# Side-chain replacements in an antibody Fv against TerB

Our target was the tellurite resistance protein TerB from Dyadobacter: MKHSNLFAYVELSKFVEGLTLDPNRCRADLLSMHAYFKIIPSRMFSDKLAPEWDDLCNTVTRSGIAYDDEGRVMMNAVKNTIGQMSKDECLEIAERIVLLKQKVDDEF

Our starting binder was this antibody Fv: VH: QVQLVQSGAEVKKPGASVKVSCKASGFTFLIYEIHWVRQAPGQGLEWMGYIILNDGYTKYNEKFKGKATMTSDTSASTAYMELSSLRSDDTAVYYCARLLTIKKSGNYWGQGTTVTVSS VL: DIVMTQSPSTLSASVGDRVTITCKASQSIGSKLAWYQQKPGKAPKLLISDASTLQSGVPSRFSGSGSGTEFTLTISSLQPDDFATYFCQQYGSSSITFGQGTKLEIK

A model of the two together, with the target as the first chain:
């Protein structure tokens, strides 16, 4: 049975350290840490937990890339999506990340 | 206000089972991590494990694997803990709680459910 | 599991005394330690989080200190309402553990 590897453990821990779980700060935290959704591939997680990371990544990319009037990329899909979420939605995403980290820790 | 309300006291004979409920209310948009804690008469607190209400993920204290089964009903915001093959030394107060963890600061306890196992 | 060892198990003291309860962790937990007060028939009440952060509504005579593996709860001037059992809890890992408890009794 495949367990989450040390890369997922370490990088997810760094992501979580940047999250305050404060409704007034969660959007800013997620925006500042947005690269972690790209840096951590789902294959680094256990077979049990990879679907949860995939769903998180799908959720935070659902608004797609933002383009300017010239058709150039203005914001990547994560920044564009998080920027459009409510405070409560940002808090829920941050909570899910923190809980996923707990589940990864439980495997070690 | 955040509340954890537990089912009432139970008296059981050895060999029976019991299912304790814990209903969470006052949480608006948070994913609920509910811990179960046991306290035998005159004894300390023992952590039994936790369940995430939203998806049913569980982690058990190894001591209670095979004795305790935690489940959830997400639509009712309710956690359950079932104790099987009850023995007299399972007599205790069973609490559900939101405990402090590495990242979370909320602390809330249910009122406790007394389970008495006697012949 | 991280084993939490409290001392003393029982402490007899008089109103006005300064008392100290100690909790030792089997491995470092940083500052991730909580102190609870429990009276008979009641759920535990959180007094201190993060080793030293006093909770709202808790009298200032309660204080906590320590980091790593050794932690203390101090009551600077004991009041009648303080006779209870006290527990520490570590939350430095995903597996929660409690100390065995310290019963604080009137002398």
């Amino acid at each position: 049975m495949k367990h989450s590897n040390l890369f997922a453990y370490v990088e997810l821990s760094k992501f979580v350290e940047g999250l305050t779980l404060d409704p007034n700060r969660c959007r800013a935290d997620l925006l500042s840490m947005h690269a972690y959704f790209k840096i951590i591939p789902s294959r680094m997680f256990s077979d049990k937990l990879a679907p949860e990371w995939d769903d998180l990544c799908n959720t935070v990319t659902r608004s797609g890339i933002a383009y300017d009037d010239e058709g150039r990329v203005m914001m990547n899909a994560v920044k564009n999506t998080i920027g459009q979420m409510s405070k409560d939605e940002c808090l829920e995403i941050a909570e899910r990340i923190v809980l996923l980290k707990q589940k990864v820790d439980d495997e070690f | 206000q955040v509340q954890l309300v537990q089912s009432g006291a139970e008296v059981k004979k050895p060999g029976a089972s019991v299912k304790v409920s814990c209903k969470a209310s006052g949480f608006t948009f948070l994913i609920y991590e509910i811990h179960w804690v046991r306290q035998a008469p005159g004894q300390g607190l023992e952590w039994m494990g936790y369940i995430i209400l939203n998806d049913g993920y569980t982690k058990y204290n190894e001591k209670f694997k095979g004795k305790a089964t935690m489940t959830s009903d997400t639509s009712a915001s309710t956690a359950y803990m079932e104790l099987s093959s009850l023995r007299s030394d399972d007599t205790a107060v069973y609490y559900c709680a939101r405990l402090l963890t590495i990242k979370k600061s909320g602390n809330y306890w249910g009122q406790g459910t007394t389970v008495t196992v006697s012949s | 599991d991280i084993v939490m060892t409290q001392s003393p198990s029982t402490l007899s003291a008089s109103v006005g005394d300064r008392v100290t309860i100690t909790c030792k962790a089997s491995q470092s937990i940083g500052s991730k330690l909580a102190w609870y007060q429990q009276k008979p028939g009641k759920a535990p009440k959180l007094l201190i989080s993060d080793a030293s952060t006093l909770q709202s509504g808790v009298p200032s005579r309660f204080s906590g200190s320590g980091s790593g593996t050794e932690f203390t709860l101090t009551i600077s001037s004991l009041q009648p309402d303080d006779f209870a059992t006290y527990f520490c809890q570590q939350y430095g890992s995903s597996s929660i553990t409690f100390g065995q408890g310290t019963k604080l009794e009137i002398k």

Let's look at the site. A helical stretch of TerB presented the acidic Asp88, Glu92 and Glu95, the hydrophobic Val98 and Leu99, and then Gln102, Lys103 and Asp106. Nearby lay Val16, Glu17 and a loop of Leu19, Thr20 and Leu21.

Every structure here was computed, and every verdict on binding came from those modelled interfaces, with nothing measured. Binder residues are marked heavy or light and numbered sequentially along each chain.

## Glutamate at heavy 52

We began with glutamate in place of heavy Ile52, which rested on TerB's Leu99 from CDR-H2. This was predicted to impair binding severely, and the starting design remained the current lead. No reliable pose emerged, but a charge was probably a poor partner for that leucine.

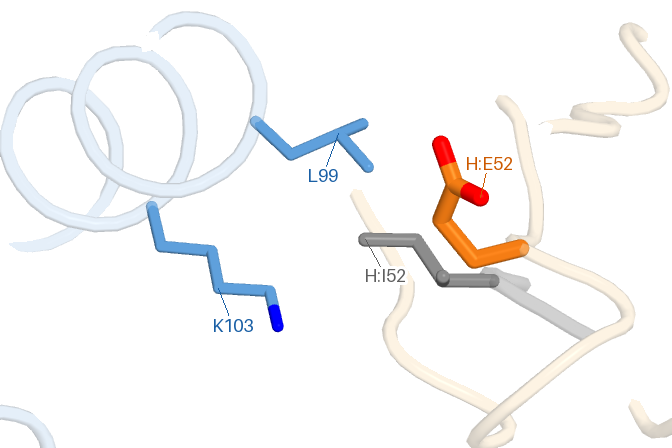
Glutamate (orange) in place of heavy Ile52 (gray), with TerB's Leu99 and Lys103 in blue. The close-ups each come from a single predicted structure, whose polar contacts are dashed; some don't hold up in repeat predictions, and the text doesn't count them.

## Alanine at heavy 33

Next came alanine in place of heavy Glu33, a CDR-H1 residue that lay against TerB's Leu99 and hydrogen-bonded to its Gln102. The replacement was predicted to improve binding and was kept. Alanine only grazed Gln102, and salt bridges from heavy Lys59 and Lys104 to TerB's Asp106 and Glu95 disappeared. Removing a charge beside Leu99 may have outweighed those losses.

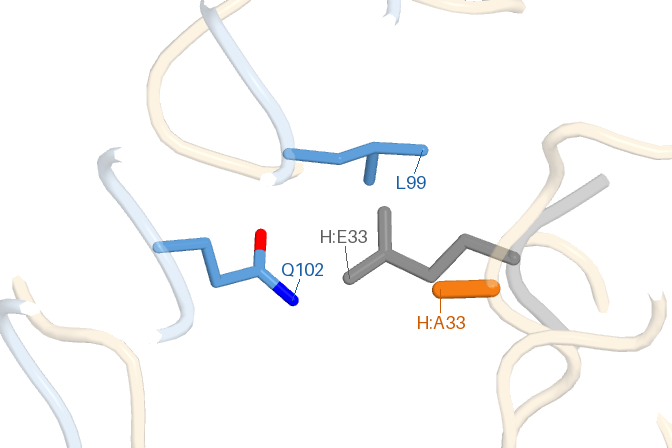
Alanine in place of heavy Glu33, with TerB's Leu99 and Gln102.

## Serine at heavy 32, leucine at heavy 101

This design had serine in place of heavy Tyr32 and leucine in place of heavy Thr101, which had brushed TerB's Leu99 and Gln102, respectively. Predicted to improve binding, it became the current lead.

Both new side chains made only faint contact. Elsewhere, heavy Arg98 gained a salt bridge to TerB's Glu95, and heavy Ile102 settled against its Leu19 and Thr20, while heavy Tyr50 and Lys103 lost hydrogen bonds to its Gln102 and Val16. The pair may have repositioned CDR-H3, though neither could be credited alone.

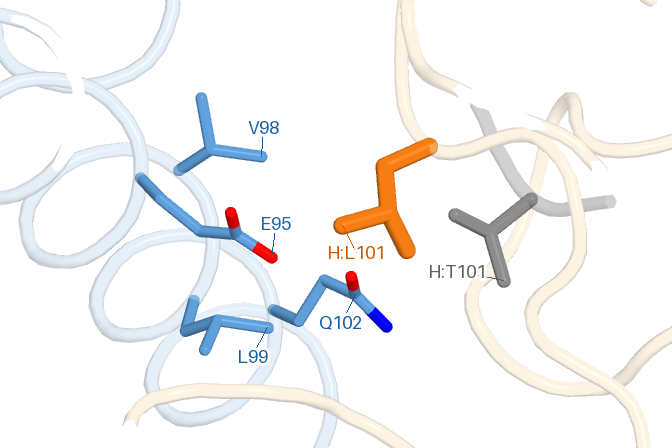
Leucine in place of heavy Thr101, with TerB's Glu95, Val98, Leu99 and Gln102.

## Phenylalanine at heavy 103, alanine at light 94

Now consider phenylalanine in place of heavy Lys103, with alanine in place of light Ser94. The CDR-H3 lysine skimmed TerB's Glu17, Leu19 and Thr20, and the CDR-L3 serine hydrogen-bonded to its Asp106. Together they were predicted to impair binding greatly, and both were dropped.

The ring nestled against TerB's loop, Val16 and Val98, but heavy Ile102 lost its hold on that loop, and alanine could not keep the serine's hydrogen bond. Either loss could have mattered.

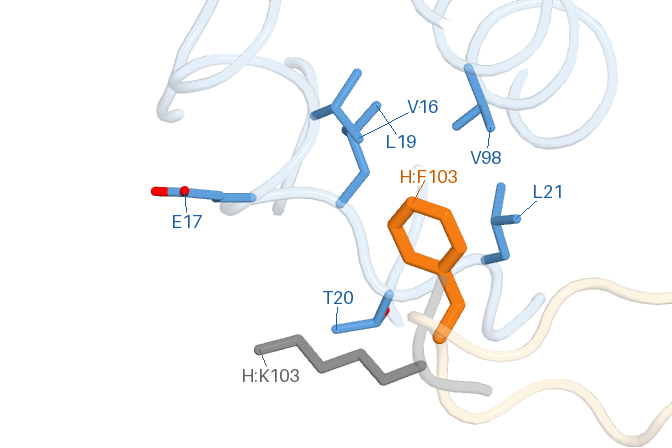
Phenylalanine in place of heavy Lys103, with TerB's Val16, Leu19, Thr20, Leu21 and Val98.

## Phenylalanine at heavy 102

What about phenylalanine in place of heavy Ile102, which sat against TerB's Leu19, Thr20, Leu21 and Val98? It was predicted to impair binding, so isoleucine stayed. The ring met TerB's Val16 and Leu21, and perhaps its flat, rigid bulk fitted this hydrophobic patch less well.

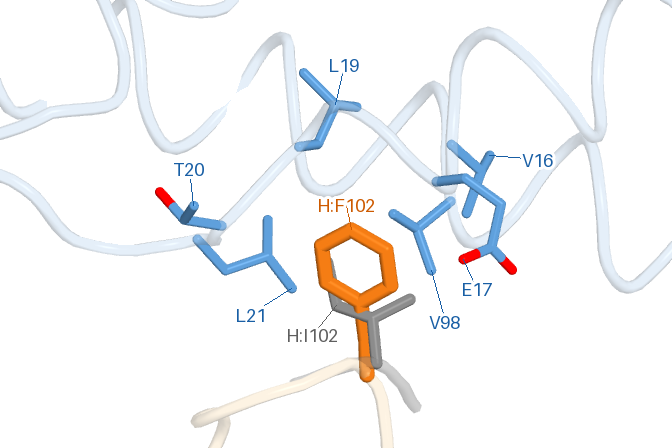
Phenylalanine in place of heavy Ile102, with TerB's Val16, Leu19, Thr20, Leu21 and Val98.

## Glycine at heavy 104

Further along CDR-H3 came glycine in place of heavy Lys104, which by then only grazed TerB's Thr20 and Leu21. This was predicted to improve binding and joined the current lead. Glycine's own contacts were just as faint, but heavy Lys103 gained a backbone-to-backbone hydrogen bond with TerB's Leu21. Glycine allows backbone angles that other residues resist, which probably let the loops meet.

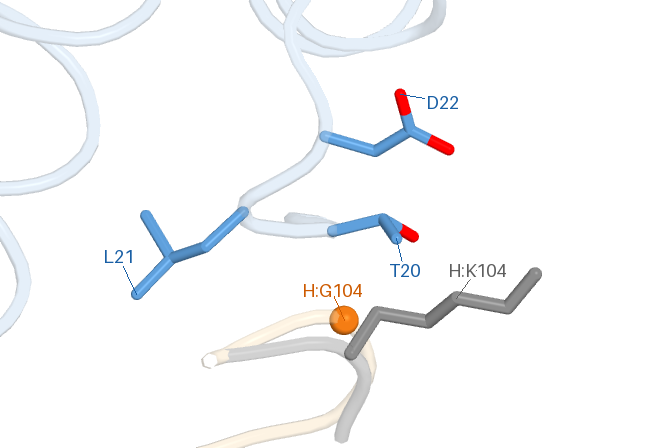
Glycine in place of heavy Lys104, with TerB's Thr20, Leu21 and Asp22.

## Asparagine at heavy 32 and 104

Asparagine then stood in place of both heavy Ser32, which brushed TerB's Glu95, and heavy Gly104, which brushed its Thr20 and Leu21. The prediction was impaired binding, and the current lead held. Those slight contacts persisted, but the backbone bond to Leu21 vanished and heavy Ile31 came off TerB's Leu99. A less flexible CDR-H3 may have contributed.

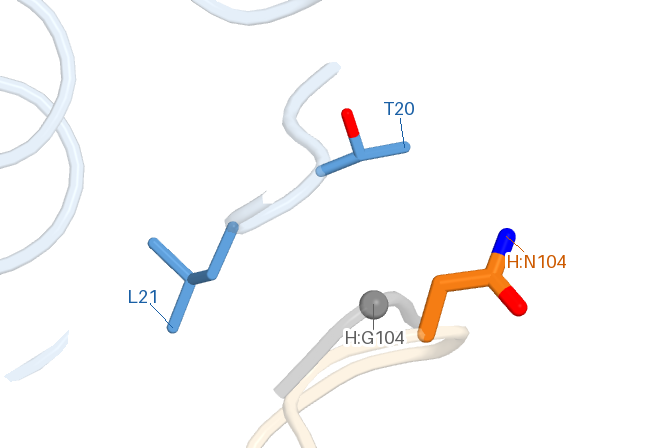
Asparagine in place of heavy Gly104, with TerB's Thr20 and Leu21.

## Valine at heavy 28, alanine at heavy 104

Here we had valine in place of heavy Thr28 and alanine in place of heavy Gly104. The threonine lightly touched TerB's Leu91 and Glu95, as the glycine did its loop. This design was predicted to impair binding sharply and was set aside.

Valine found no lasting contact, and alanine just reached TerB's Thr20. Although heavy Tyr50 gained packing against TerB's Gln102, the backbone bond to Leu21 was lost again, plausibly part of the cost.

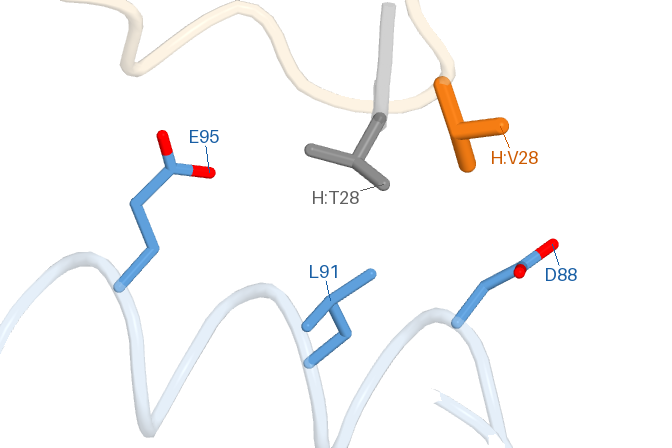
Valine in place of heavy Thr28, with TerB's Asp88, Leu91 and Glu95.

## Serine at heavy 55, alanine at heavy 104

Another design combined serine in place of heavy Asp55 with alanine in place of heavy Gly104, beside TerB's loop. The CDR-H2 aspartate formed a salt bridge with TerB's Lys103 but also sat near its like-charged Glu52. A large impairment of binding was predicted, and neither replacement was kept. Without a dependable pose, contacts could not explain the result.

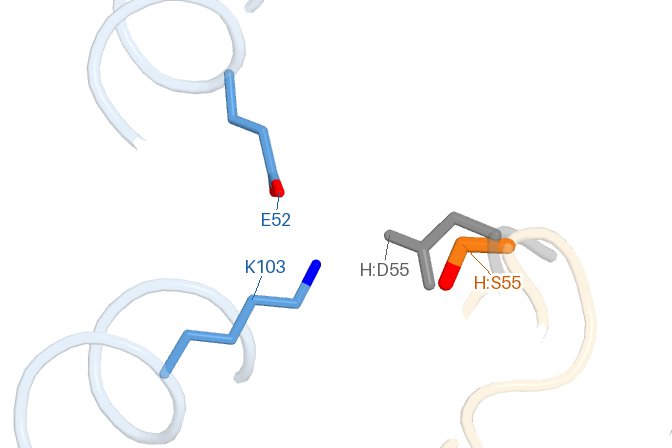
Serine in place of heavy Asp55, with TerB's Glu52 and Lys103.

## Arginine at heavy 30, glutamate at heavy 31

CDR-H1 next carried arginine in place of heavy Leu30, which leaned on TerB's Glu92, and glutamate in place of heavy Ile31, which leaned on its Arg96 and Leu99. The pair was predicted to impair binding and was discarded. Arginine made no stable contact, and glutamate kept only Arg96. The charges looked complementary, but apparently gave up packing without earning salt bridges.

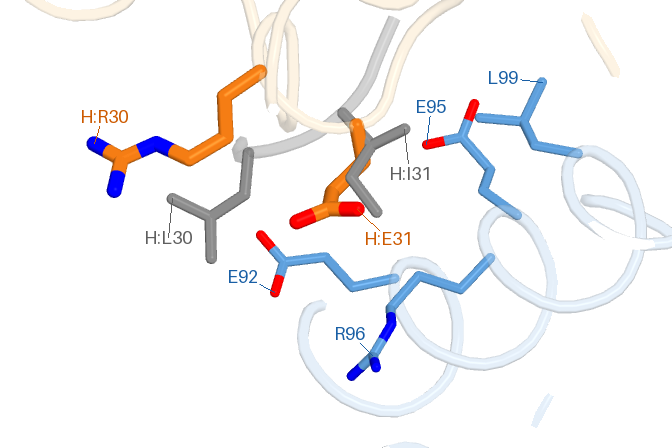
Arginine and glutamate in place of heavy Leu30 and Ile31, with TerB's Glu92, Glu95, Arg96 and Leu99.

## Arginine at heavy 29

Then came arginine in place of heavy Phe29, which at that stage scarcely reached TerB's Glu92. Predicted binding was essentially unchanged, and the current lead stood. Arginine found no steady partner, so presumably little was lost or gained.

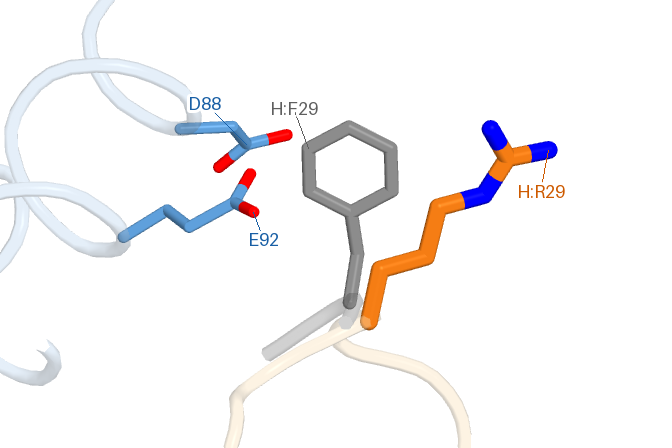
Arginine in place of heavy Phe29, with TerB's Asp88 and Glu92.

## Isoleucine at heavy 28 and 32

Now take isoleucine in place of both heavy Thr28 and heavy Ser32. Each had skimmed TerB's Glu95, and the threonine its Leu91 too. This design was predicted to improve binding and took over as the current lead.

Heavy Ile28 pressed against TerB's Asp88, and heavy Ile32 grazed its Glu95 and Leu99, while heavy Ile31 left Leu99. Extra nonpolar surface along the helix may have helped, though the two contributions were not separated.

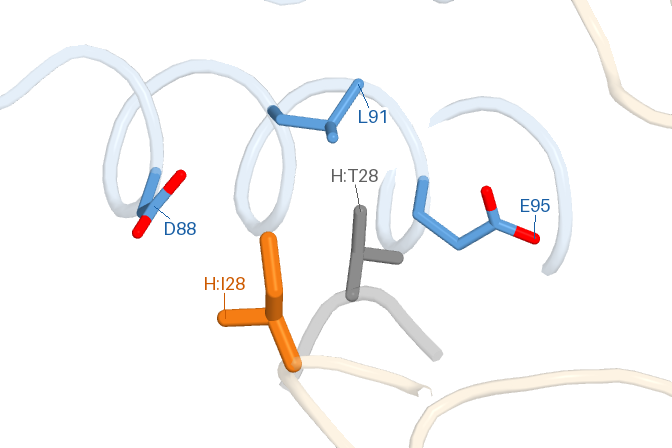
Isoleucine in place of heavy Thr28, with TerB's Asp88, Leu91 and Glu95.

## Threonine at heavy 104

Threonine in place of heavy Gly104, still lightly touching TerB's Thr20 and Leu21, came on its own. It was predicted to impair binding, so glycine remained. Threonine brushed only Leu21, the backbone bond to that residue disappeared, and light Ser94 lost its packing against TerB's Gln102. This supported the idea that the loop needed glycine's freedom.

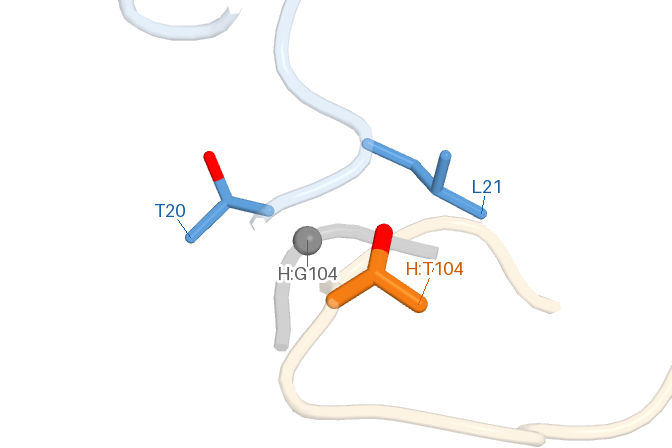
Threonine in place of heavy Gly104, with TerB's Thr20 and Leu21.

## Lysine at heavy 28, glutamine at heavy 52

The next design put lysine in place of heavy Ile28 and glutamine in place of heavy Ile52, which rested on TerB's Asp88 and Leu99, respectively. These were predicted to impair binding and were not retained.

Yet lysine formed a salt bridge with Asp88, and glutamine lay against TerB's Leu99 and Lys103, hydrogen-bonding to the leucine's backbone. Heavy Phe29 also shifted from TerB's Glu95 to Asp88. Perhaps the new polar bonds did not repay the cost of shedding water.

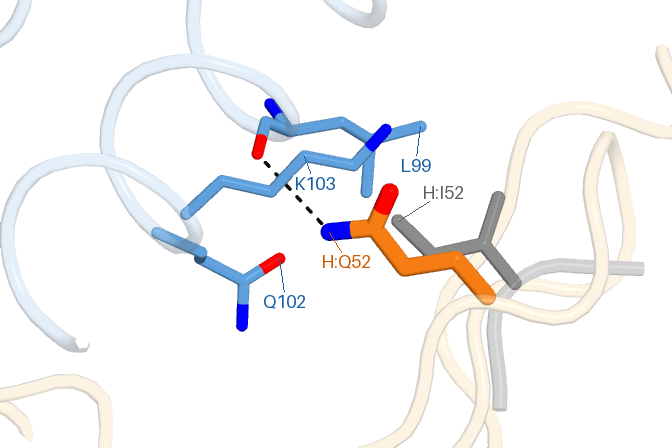
Glutamine in place of heavy Ile52, with TerB's Leu99, Gln102 and Lys103.

## Valine at heavy 31, leucine at heavy 102

Valine in place of heavy Ile31 came with leucine in place of heavy Ile102. The first isoleucine contacted TerB's Glu92 and Arg96, the second its loop and Val98. Binding was predicted to stay about the same, leaving the current lead in place. Valine kept both contacts, and leucine met TerB's Val16, Leu19 and Leu21, suggesting room for similar aliphatic shapes.

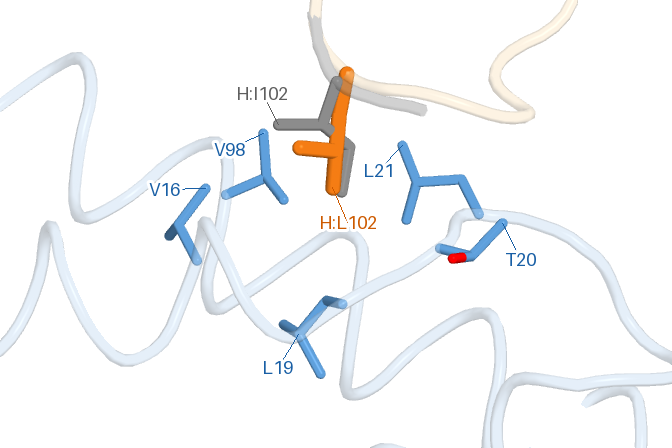
Leucine in place of heavy Ile102, with TerB's Val16, Leu19, Thr20, Leu21 and Val98.

## The replacements carried forward

The best design of the series was this one: VH: QVQLVQSGAEVKKPGASVKVSCKASGFIFLIIAIHWVRQAPGQGLEWMGYIILNDGYTKYNEKFKGKATMTSDTSASTAYMELSSLRSDDTAVYYCARLLLIKGSGNYWGQGTTVTVSS VL: DIVMTQSPSTLSASVGDRVTITCKASQSIGSKLAWYQQKPGKAPKLLISDASTLQSGVPSRFSGSGSGTEFTLTISSLQPDDFATYFCQQYGSSSITFGQGTKLEIK

It carried heavy Ile28, Ile32, Ala33, Leu101 and Gly104. Together these were predicted to improve binding greatly over the start, with a confidently modelled interface.

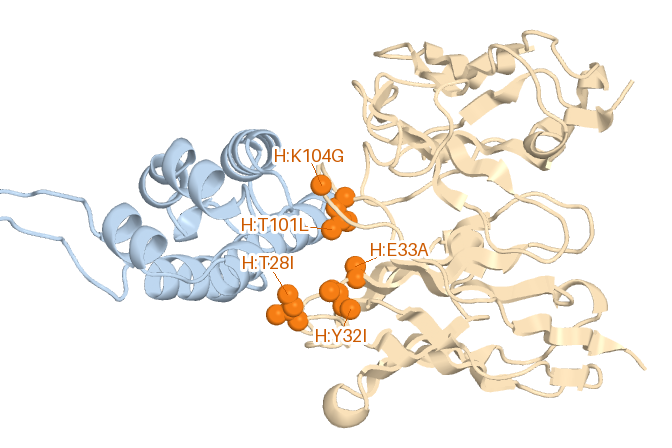
The whole final complex, with TerB pale blue, the binder pale orange and side chains that differ from the start as orange spheres.

So what did TerB want? The predictions favored nonpolar packing along its helix, from heavy Ile28, Phe29, Ile31, Ile52 and Leu101, with alanine preferred to glutamate at heavy 33. At its loop, they favored a branched aliphatic side chain at heavy 102 and glycine at heavy 104, beside the backbone bond from heavy Lys103.

Polar contacts completed the modelled interface. Heavy Arg98, heavy Asp55 and light Lys32 formed salt bridges with TerB's Glu95, Lys103 and Glu17, respectively, while heavy Tyr50, heavy Tyr57 and light Ser94 hydrogen-bonded to its Asp106.

The predictions argued against glutamate facing TerB's Leu99, phenylalanine at heavy 102 and larger residues at heavy 104. Less directly, the paired replacements warned against trading nonpolar packing for charged or polar groups, even where TerB seemed to offer a partner.